# Tuning an antibody against a Roseovarius DUF1330 protein

The target is a DUF1330 domain-containing protein from Roseovarius, possibly one domain of it: MGARAPHTASQPHQRLKKEVSMSTVMLSQITVKDPEKFQDYLGKSKSVAGRYGAELLYAGQVQDVLHGTPVAHRMIVMVRFPDRAALRGWFDDPEYKAIVPLREAASDQVLVAYSDAS

The starting antibody Fv, with each chain numbered sequentially, is: VH: EVQLVESGGGLVKPGGSLRLSCAASGFDFDKYAMSWVRQTPEKRLEWVATIRSSGKNKYFPDSVQGRFTISRDNAKNSLYLQMNSLRAEDTAVYYCARANNYYGRPETPSWGQGTTVTVSS VL: DIVMTQTPLSLSVTPGQPASISCKSSQSVKNFLIFDVLNWYLQKPGQSPQLLIYLASNRASGVPDRFSGSGSGTDFTLKISRVEAEDVGVYYCLQELSYPLTFGGGTKVEIK

Predicted structure:
């Protein structure tokens, strides 16, 4: 195992949207309480987040539990920001703050920021 | 248990009017968009109207726009469809439908049993 | 308008054998969260339509695991791994991405 080329398949495939090593990912874990308000929240939140370079990476719902005790929230949304400052700028934006009451009426969420290991 | 019970169907002549009602129970009616969907004698399903939970936003296909009106009374858990200038092609079974929660798991049937509208001379 | 095309129009299946139904949309049905807003309904004889599959691949509550949905964007498939007598009826796909909401033409499933 130790004599192989790097375990990461480092390829020089230089596409603009493939450089994620210095980015920040936000994971939202969500229980939706009011689906109609939640759709409204998503639209408004996306508009603000777009000004900070946000890119949706994934959204999904729990289908199966493969191991362990499932978390309370059954939906996840993963968003990439260019860096931590962009994510913080979005989260603290007065326009986003103005839609927080809608977020709380529509859902229960845990929002956590992650940085890549590099 | 979610229940949706349609009423008000019947036989009407072309150009006539009819008002359908849907009584809802077993869920928080005022938190859901509601729709009417019709099934033609040929068994095609056609969406007819949607109204958002507050009653302010309403949507219709071109085939009924200007002839049909949708409304709701959240205090009475009731949905309505006013159908004017009826045509033979409006003949169908009309179903009341609750919007599905796509962000959670739908747990109950979201359509009623239907009420029949026949437009014939 | 998004046109939904179902094939086949009818399907006659020996009990216990698999069945497969196709639904194709004229445009993508993905929303901005990349969910495919494509549902499958079954209308059993004498009943109103009932939800089987939502967002392309999720079974509604109480739906047996012999039903599965797959596909993305414009091409969707409903599979029944082993058809049972209670599965007889007409299957419809529905897109709810954009107004007007549109159904496929239906696929009648019978036991032969």
């Amino acid at each position: 195992m130790g004599a192989r080329a790097p375990h990461t398949a480092s390829q020089p495939h230089q596409r603009l949207k493939k450089e994620v090593s210095m980015s920040t990912v936000m994971l939202s874990q969500i229980t939706v309480k009011d689906p109609e308000k939640f759709q409204d929240y998503l639209g408004k939140s996306k508009s603000v987040a777009g000004r900070y370079g946000a890119e949706l990476l994934y959204a999904g719902q729990v289908q199966d539990v493969l191991h362990g005790t499932p978390v309370a929230h059954r939906m996840i949304v993963m968003v990439r920001f260019p860096d931590r400052a962009a994510l913080r700028g979005w989260f603290d934006d007065p326009e986003y703050k103005a839609i927080v009451p809608l977020r709380e009426a529509a859902s229960d969420q845990v929002l956590v920021a992650y940085s890549d290991a590099s | 248990e979610v229940q949706l019970v349609e009423s008000g169907g019947g036989l009407v002549k072309p150009g006539g009017s009819l008002r359908l009602s849907c009584a809802a129970s077993g869920f928080d009616f005022d938190k859901y968009a509601m729709s009417w969907v019709r099934q033609t004698p040929e068994k095609r399903l056609e969406w007819v109207a949607t109204i958002r939970s507050s009653g302010k936003n309403k949507y219709f296909p071109d085939s009924v726009q200007g002839r049909f009106t949708i409304s709701r009374d959240n205090a009475k858990n009731s949905l309505y469809l006013q159908m004017n200038s009826l045509r033979a092609e409006d003949t169908a079974v009309y179903y009341c439908a609750r919007a599905n929660n796509y962000y959670g798991r739908p747990e109950t049937p979201s359509w009623g049993q239907g009420t029949t509208v026949t437009v014939s001379s | 308008d998004i046109v939904m095309t179902q094939t086949p129009l009818s399907l006659s299946v020996t009990p216990g054998q698999p069945a497969s139904i196709s639904c194709k949309s004229s445009q993508s049905v993905k929303n901005f969260l990349i969910f495919d807003v494509l549902n499958w309904y079954l209308q059993k004889p004498g009943q109103s339509p009932q939800l089987l599959i939502y967002l392309a691949s999720n079974r509604a509550s109480g739906v047996p695991d012999r039903f599965s949905g797959s596909g993305s964007g414009t091409d969707f498939t409903l599979k029944i791994s082993r058809v049972e007598a209670e599965d007889v009826g007409v299957y419809y796909c529905l897109q709810e991405l954009s107004y007007p909401l549109t159904f496929g033409g239906g696929t009648k499933v019978e036991i032969k």

Every structure and binding outcome here is a computed prediction, not a measurement.

## 1. Heavy-chain Ser53Ala and Tyr102Lys

With heavy-chain Ser53Ala and Tyr102Lys, the antibody is predicted to bind more weakly than the parent sequence, the best design so far. In the parent, Ser53 in CDR-H2 hydrogen-bonds through both side chain and backbone to Glu36, on a target helix. Tyr102 in CDR-H3 makes a backbone hydrogen bond to the target's Gln61.

Alanine lacks serine's hydroxyl, and lysine swaps a ring for a flexible, charged chain. Either could be costly, but the variant cannot be placed reliably on the target, so its contacts are unknown. Neither substitution is kept.

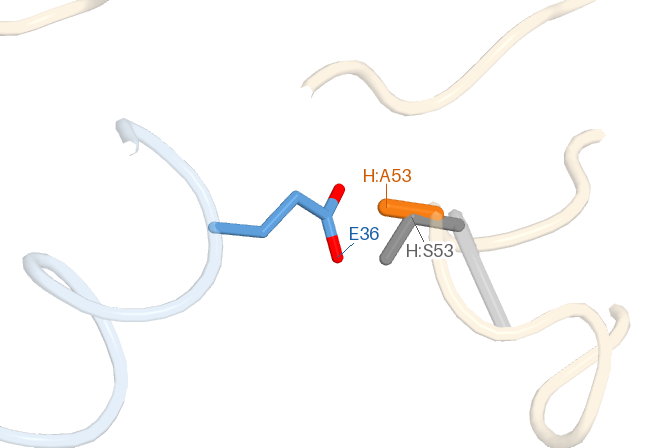
Heavy-chain Ser53Ala beside the target's Glu36, with the old side chain in gray, the new one in orange and target residues in blue. Only one of the repeated predictions is pictured each time, with dashes for its possible hydrogen bonds; a bond that most other predictions lack is treated as absent in the text.

## 2. Heavy-chain Ser53Asn and Gly104Leu

Set against the parent, heavy-chain Ser53Asn with Gly104Leu comes out negative for computed binding. Asparagine can still hydrogen-bond, but it is longer than serine and may not suit the spacing to the target's Glu36. Gly104 in CDR-H3 only grazes the target's Gln61, and leucine adds greasy bulk there. With no trustworthy model of the complex, the two effects cannot be separated. The parent stays.

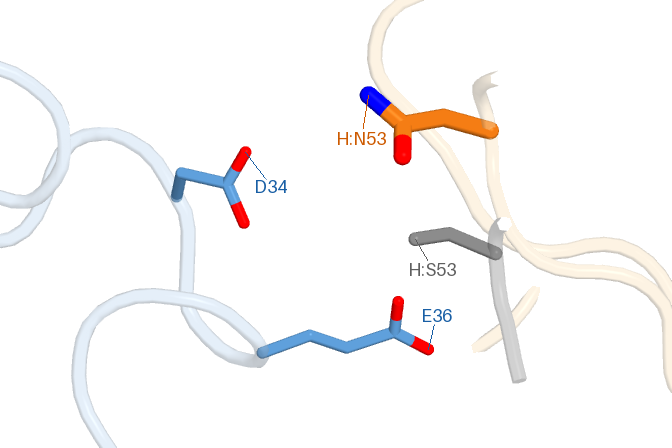
Heavy-chain Ser53Asn near the target's Asp34 and Glu36.

## 3. Heavy-chain Ser54Lys

For heavy-chain Ser54Lys, the predicted verdict is a roughly equivalent binder. Ser54 in CDR-H2 just brushes the target's Glu36. A lysine might pair with that acid, but this one finds no lasting partner, so the added charge seems to buy nothing. It is not kept.

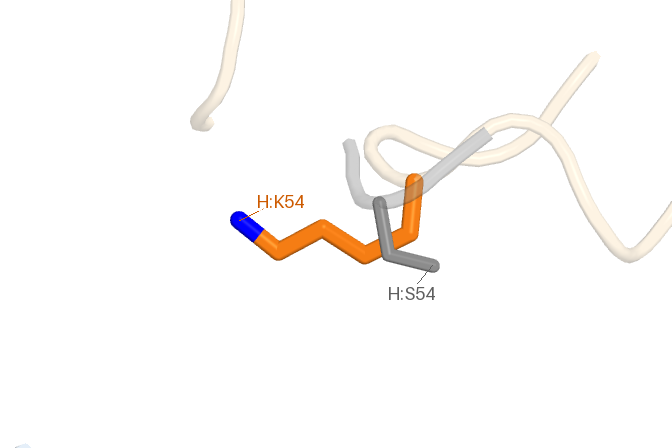
Heavy-chain Ser54Lys, with no target residue close enough to draw.

## 4. Heavy-chain Lys31Tyr and light-chain Phe35Leu

After heavy-chain Lys31Tyr and light-chain Phe35Leu, the antibody is expected to bind far more weakly. Lys31 in CDR-H1 lightly touches the target's Asp34 and Glu36, while Phe35 in CDR-L1 rests against the target's strand residues Ala59, Gly60 and Met75.

The pair removes a positive charge near acids and a flat ring from a largely nonpolar surface. Both are plausible costs, though the variant's position is too uncertain to confirm either. Both substitutions are dropped.

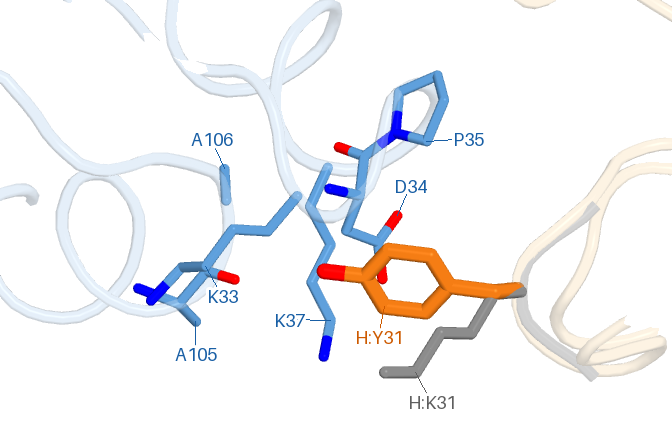
Heavy-chain Lys31Tyr, laid onto the earlier design's pose, near the target's Lys33, Asp34, Pro35 and Lys37.

## 5. Heavy-chain Tyr103Phe and light-chain Arg59Lys

Compared with the parent, heavy-chain Tyr103Phe with light-chain Arg59Lys is about flat for computed binding. Tyr103 in CDR-H3 nestles among the target's hydrophobic Val32, Phe38, Leu42 and Met75. Phenylalanine keeps those contacts and adds Pro35 and Gln39, which suggests that the ring matters more than the hydroxyl.

Light-chain position 59, in CDR-L2, has no regular contact with either residue. Elsewhere, light-chain Phe35 loses touch with the target's Gly60 and Met75. The parent is retained.

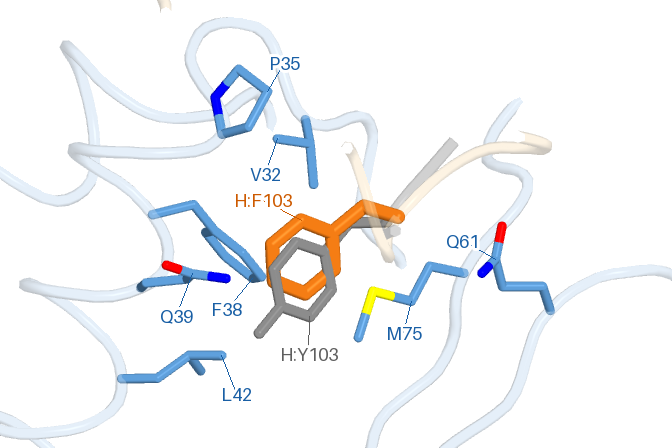
Heavy-chain Tyr103Phe among the target's Val32, Pro35, Phe38, Gln39, Leu42 and Met75.

## 6. Heavy-chain Ser53Asn and light-chain Tyr54Phe

Heavy-chain Ser53Asn with light-chain Tyr54Phe gives an impaired binder in the prediction. Tyr54 is a framework residue at the fringe of the target's Gln61, and phenylalanine removes its hydroxyl. No dependable bound arrangement emerges.

Every variant replacing heavy-chain Ser53 has now fared worse, hinting that its small hydroxyl suits the target's Glu36. Each carries another substitution, however, so this remains an inference. The parent stands.

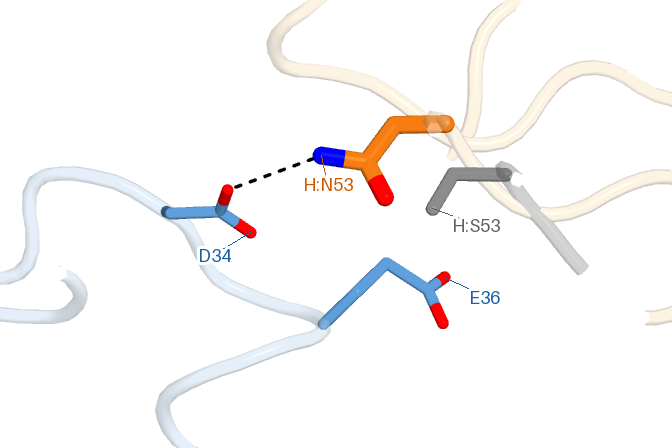
Heavy-chain Ser53Asn alongside the target's Asp34 and Glu36.

## 7. Light-chain Phe32His

With light-chain Phe32His, the antibody is predicted to bind about as strongly as before. Phe32 in CDR-L1 lies against Leu42 and Lys46 on the target helix. Histidine gives up that packing for a hydrogen bond to the target's Gln39, and heavy-chain Lys31 gains contact with the target's Asp34. The trade looks even, suggesting that this position need not be hydrophobic. Histidine is not carried forward.

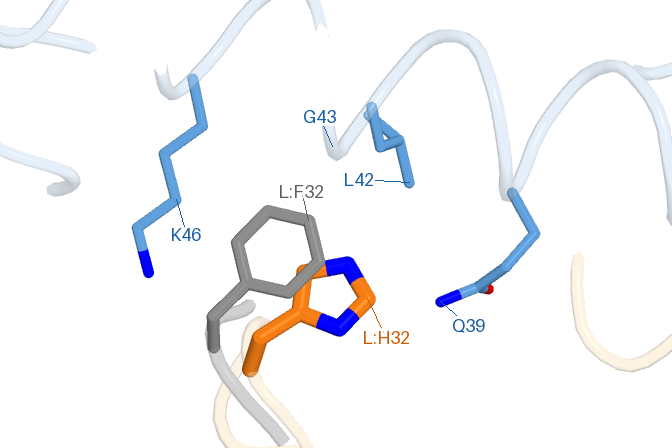
Light-chain Phe32His facing the target's Gln39, Leu42, Gly43 and Lys46.

## 8. Light-chain Asn58Thr

Against the parent, light-chain Asn58Thr leaves computed binding essentially level. Asn58 in CDR-L2 skims the target's Gln63, and threonine makes no consistent contact. A backbone hydrogen bond appears between heavy-chain Gly104 and the target's Arg74, without an evident payoff. The parent is unchanged.

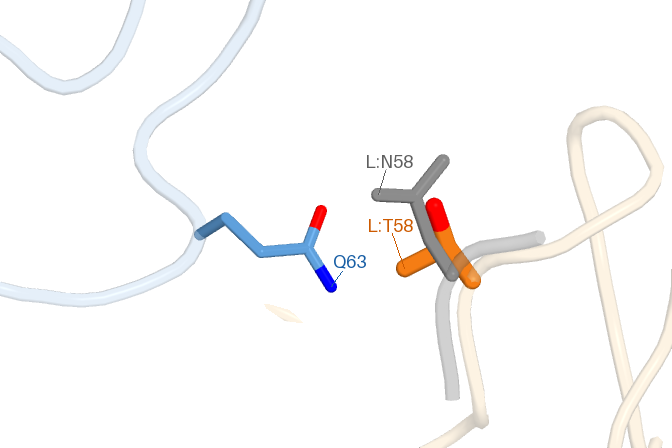
Light-chain Asn58Thr near the target's Gln63.

## 9. Heavy-chain Gly104Glu and light-chain Phe32Asp

The predicted verdict on heavy-chain Gly104Glu with light-chain Phe32Asp is an improved binder. Where glycine hardly reached the target's Gln61, Glu104 hydrogen-bonds to the backbone of the target's Val32. Asp32 gives up phenylalanine's contact with the target's Leu42 but stays against Lys46, now forming a salt bridge with it.

Nearby, heavy-chain Tyr103 gains a backbone hydrogen bond to the target's Gln61, and light-chain Leu33 picks up the target's Ala59 and Val77. Each new acid has a suitable partner, which probably helps, but neither is tested alone. Both enter the parent sequence.

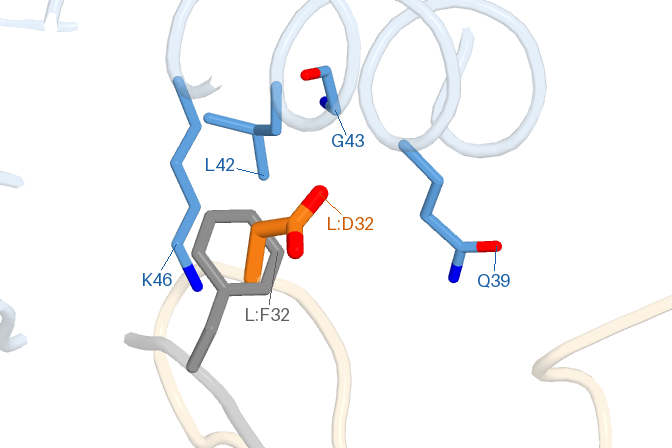
Light-chain Phe32Asp beside the target's Gln39, Leu42, Gly43 and Lys46.

## 10. Heavy-chain Arg52Lys and Tyr103Leu

Following heavy-chain Arg52Lys and Tyr103Leu, the antibody is expected to bind far more weakly than the new parent. Arg52 in CDR-H2 forms salt bridges with the target's Glu36 and Asp40 in the starting design, although in this parent's model it merely grazes Lys37. Tyr103 sits against the target's Val32, Phe38 and Met75 and bonds through its backbone to Gln61.

Lysine keeps the charge but offers fewer hydrogen-bonding options, and leucine may fill the hydrophobic patch less well than a ring. The variant has no reliable placement to test either idea. Both substitutions are discarded.

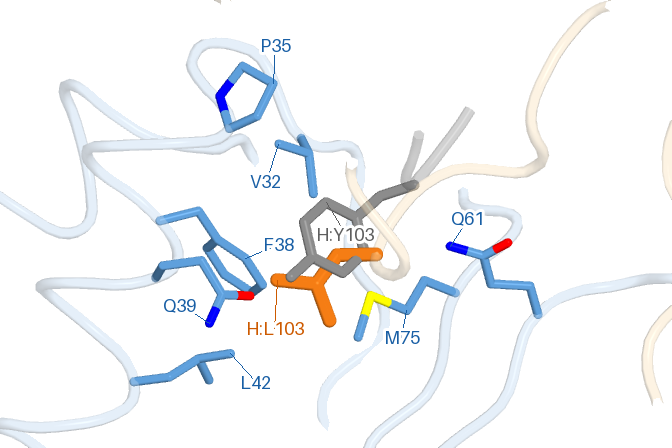
Heavy-chain Tyr103Leu among the target's Val32, Phe38, Leu42, Gln61 and Met75.

## 11. Light-chain Ile34Arg

Relative to the parent, light-chain Ile34Arg is strongly positive for computed binding. Ile34 in CDR-L1 leans on Leu56, in a target strand. Arginine preserves that contact and adds a hydrogen bond to the Leu56 backbone, while neighboring light-chain Phe35 extends its contacts to the target's Gln61.

Arginine likely suits the spot because its long stem can lie against leucine while its tip donates a hydrogen bond, which isoleucine's side chain cannot do. As the only substitution, it earns the credit and joins the parent.

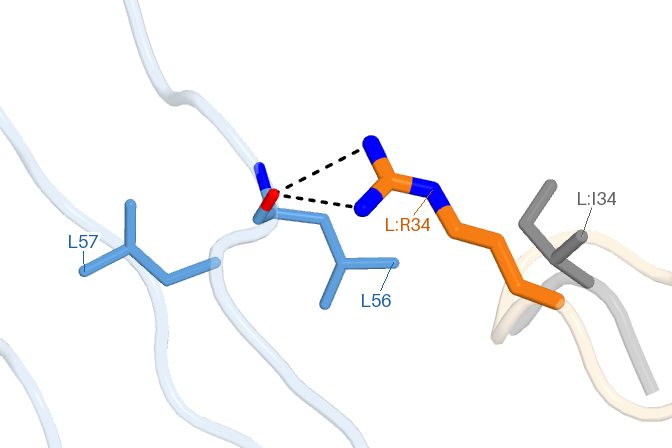
Light-chain Ile34Arg next to the target's Leu56 and Leu57.

## 12. Heavy-chain Ala33Tyr

Heavy-chain Ala33Tyr is modelled as a roughly equivalent binder. Ala33 in CDR-H1 scarcely reaches the target's Glu36, whereas tyrosine presses against Asp34 and Glu36 and hydrogen-bonds to Asp34. Heavy-chain Tyr102 gains contacts with the target's Pro35 and Gln39, and light-chain Tyr99 with Glu36.

In exchange, heavy-chain Arg52 loses its packing against the target's Glu36 and its salt bridge with Asp40, and Tyr102 loses its backbone bond to Gln61. The gains and losses appear to cancel, and alanine stays.

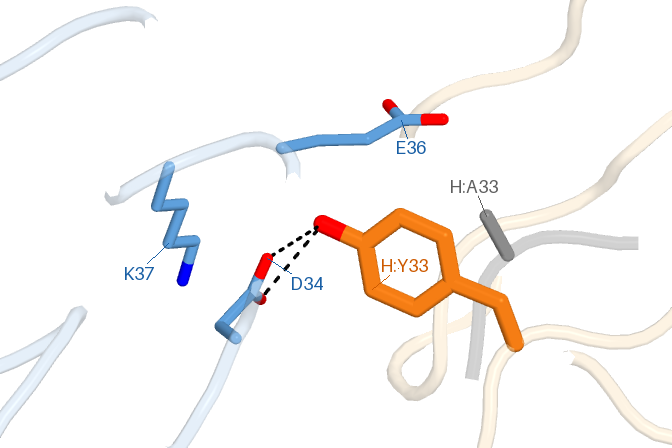
Heavy-chain Ala33Tyr by the target's Asp34, Glu36 and Lys37.

## 13. Heavy-chain Asn101His

With heavy-chain Asn101His, the antibody is predicted to bind more weakly. In the parent, Asn101 in CDR-H3 touches the target's Pro35 and hydrogen-bonds to the Val32 backbone. Histidine keeps only the Pro35 contact. Heavy-chain Glu104 also loses its bond to Val32, and light-chain Phe35 slips off the target's Gln61.

The bulkier ring probably cannot reproduce the amide's geometry, unsettling the bonds around it. Asparagine is retained.

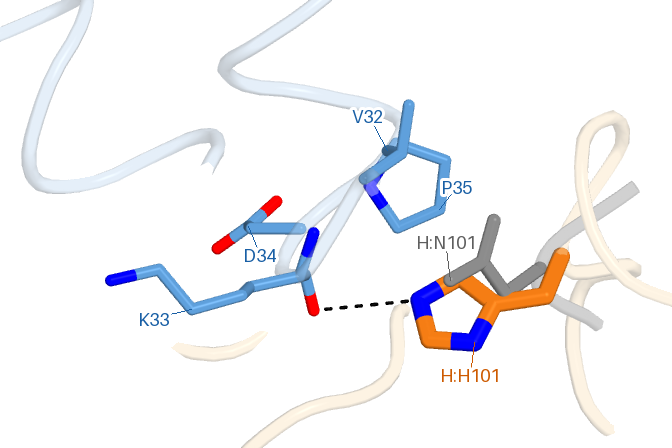
Heavy-chain Asn101His near the target's Val32, Lys33, Asp34 and Pro35.

## 14. Heavy-chain Thr108Asp

Next to the parent, heavy-chain Thr108Asp makes little difference to computed binding. Although the position belongs to CDR-H3, neither threonine nor aspartate engages the target persistently, so the new charge seems to have nothing to pair with. It is not adopted.

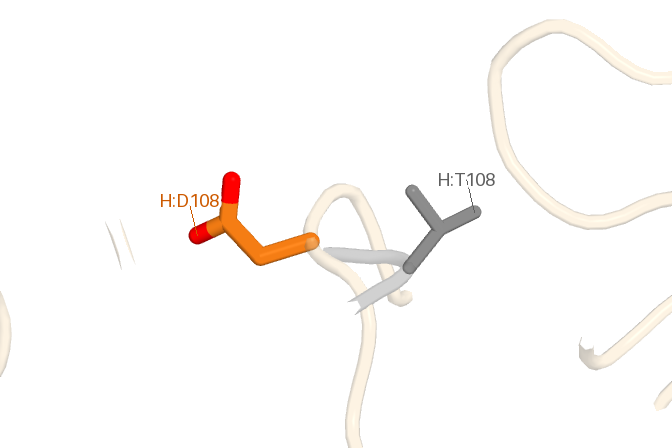
Heavy-chain Thr108Asp, with no target residue near enough to show.

## 15. Heavy-chain Asn101His and light-chain Phe35Met

For heavy-chain Asn101His with light-chain Phe35Met, the predicted verdict is a greatly impaired binder. His101 touches the target's Pro35 and Glu36, but both it and heavy-chain Glu104 again lack the bond to Val32. Where Phe35 covers the target's Ala59, Gly60, Gln61 and Met75, methionine reaches only Ala59.

Heavy-chain Tyr103 also loses its bond to the target's Gln61, and light-chain Leu33 its contact with Val77. New contacts from heavy-chain Lys31, Ala33 and Tyr103 do not compensate. The drop exceeds that for Asn101His alone, suggesting that flexible methionine is a poor stand-in for the flat ring. Neither substitution is kept.

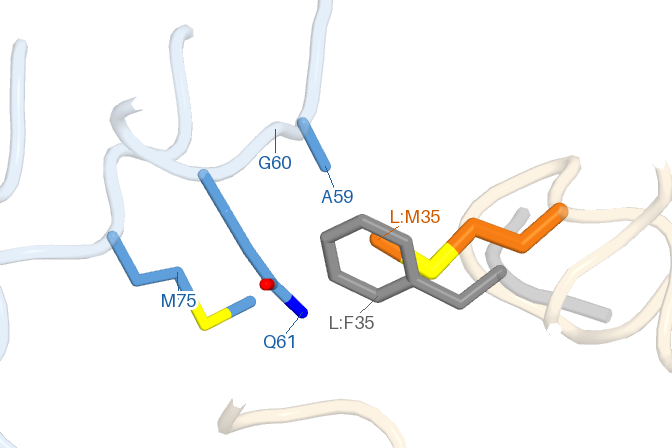
Light-chain Phe35Met by the target's Ala59, Gly60, Gln61 and Met75.

## The final design and what the target favors

The best design overall carries heavy-chain Gly104Glu and light-chain Phe32Asp and Ile34Arg. It is predicted to bind far better than the start, with moderate confidence in the modelled interface.

Its sequence is: VH: EVQLVESGGGLVKPGGSLRLSCAASGFDFDKYAMSWVRQTPEKRLEWVATIRSSGKNKYFPDSVQGRFTISRDNAKNSLYLQMNSLRAEDTAVYYCARANNYYERPETPSWGQGTTVTVSS VL: DIVMTQTPLSLSVTPGQPASISCKSSQSVKNDLRFDVLNWYLQKPGQSPQLLIYLASNRASGVPDRFSGSGSGTDFTLKISRVEAEDVGVYYCLQELSYPLTFGGGTKVEIK

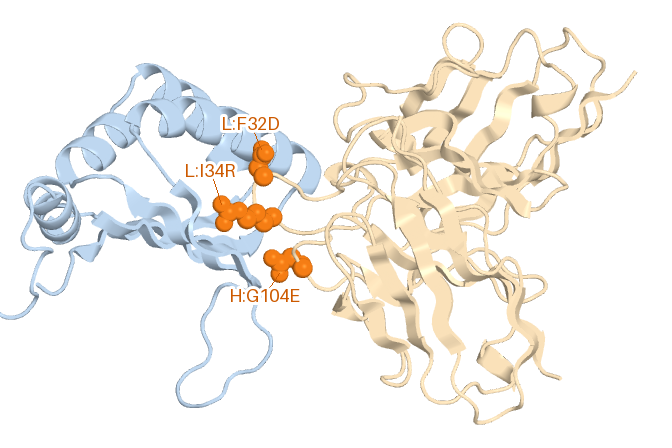
The final complex, with the target in pale blue, the antibody in pale orange and the side chains that differ from the start as orange spheres.

The predictions favor a hydrophobic center built from CDR-H3 and CDR-L1. Heavy-chain position 103 appears to want an aromatic ring, tyrosine or phenylalanine, against the target's Val32, Phe38 and Met75. Light-chain Phe35 covers the target's Ala59 to Gln61 and Met75, and light-chain Leu33 meets Leu42, Ala59, Met75 and Val77.

Around that center, they favor polar side chains with specific partners. The clearest case is light-chain Arg34, bonded to the backbone of the target's Leu56. Heavy-chain Asn101 and Glu104 bond to the target's Val32 backbone, and light-chain Asp32 pairs with its Lys46, though the two acids are supported only as a pair. Heavy-chain Arg52 supplies positive charge for the target's Glu36 and Asp40, while the backbones of heavy-chain Tyr102 and Tyr103 hold its Gln61.

The predictions argue against histidine at heavy-chain 101. Less directly, since these changes come only in pairs, they discourage replacing heavy-chain Ser53 or giving up the rings at heavy-chain 103 and light-chain 35. Charges that reach no partner, and bulk that merely trades old contacts for new ones, bring no predicted gain.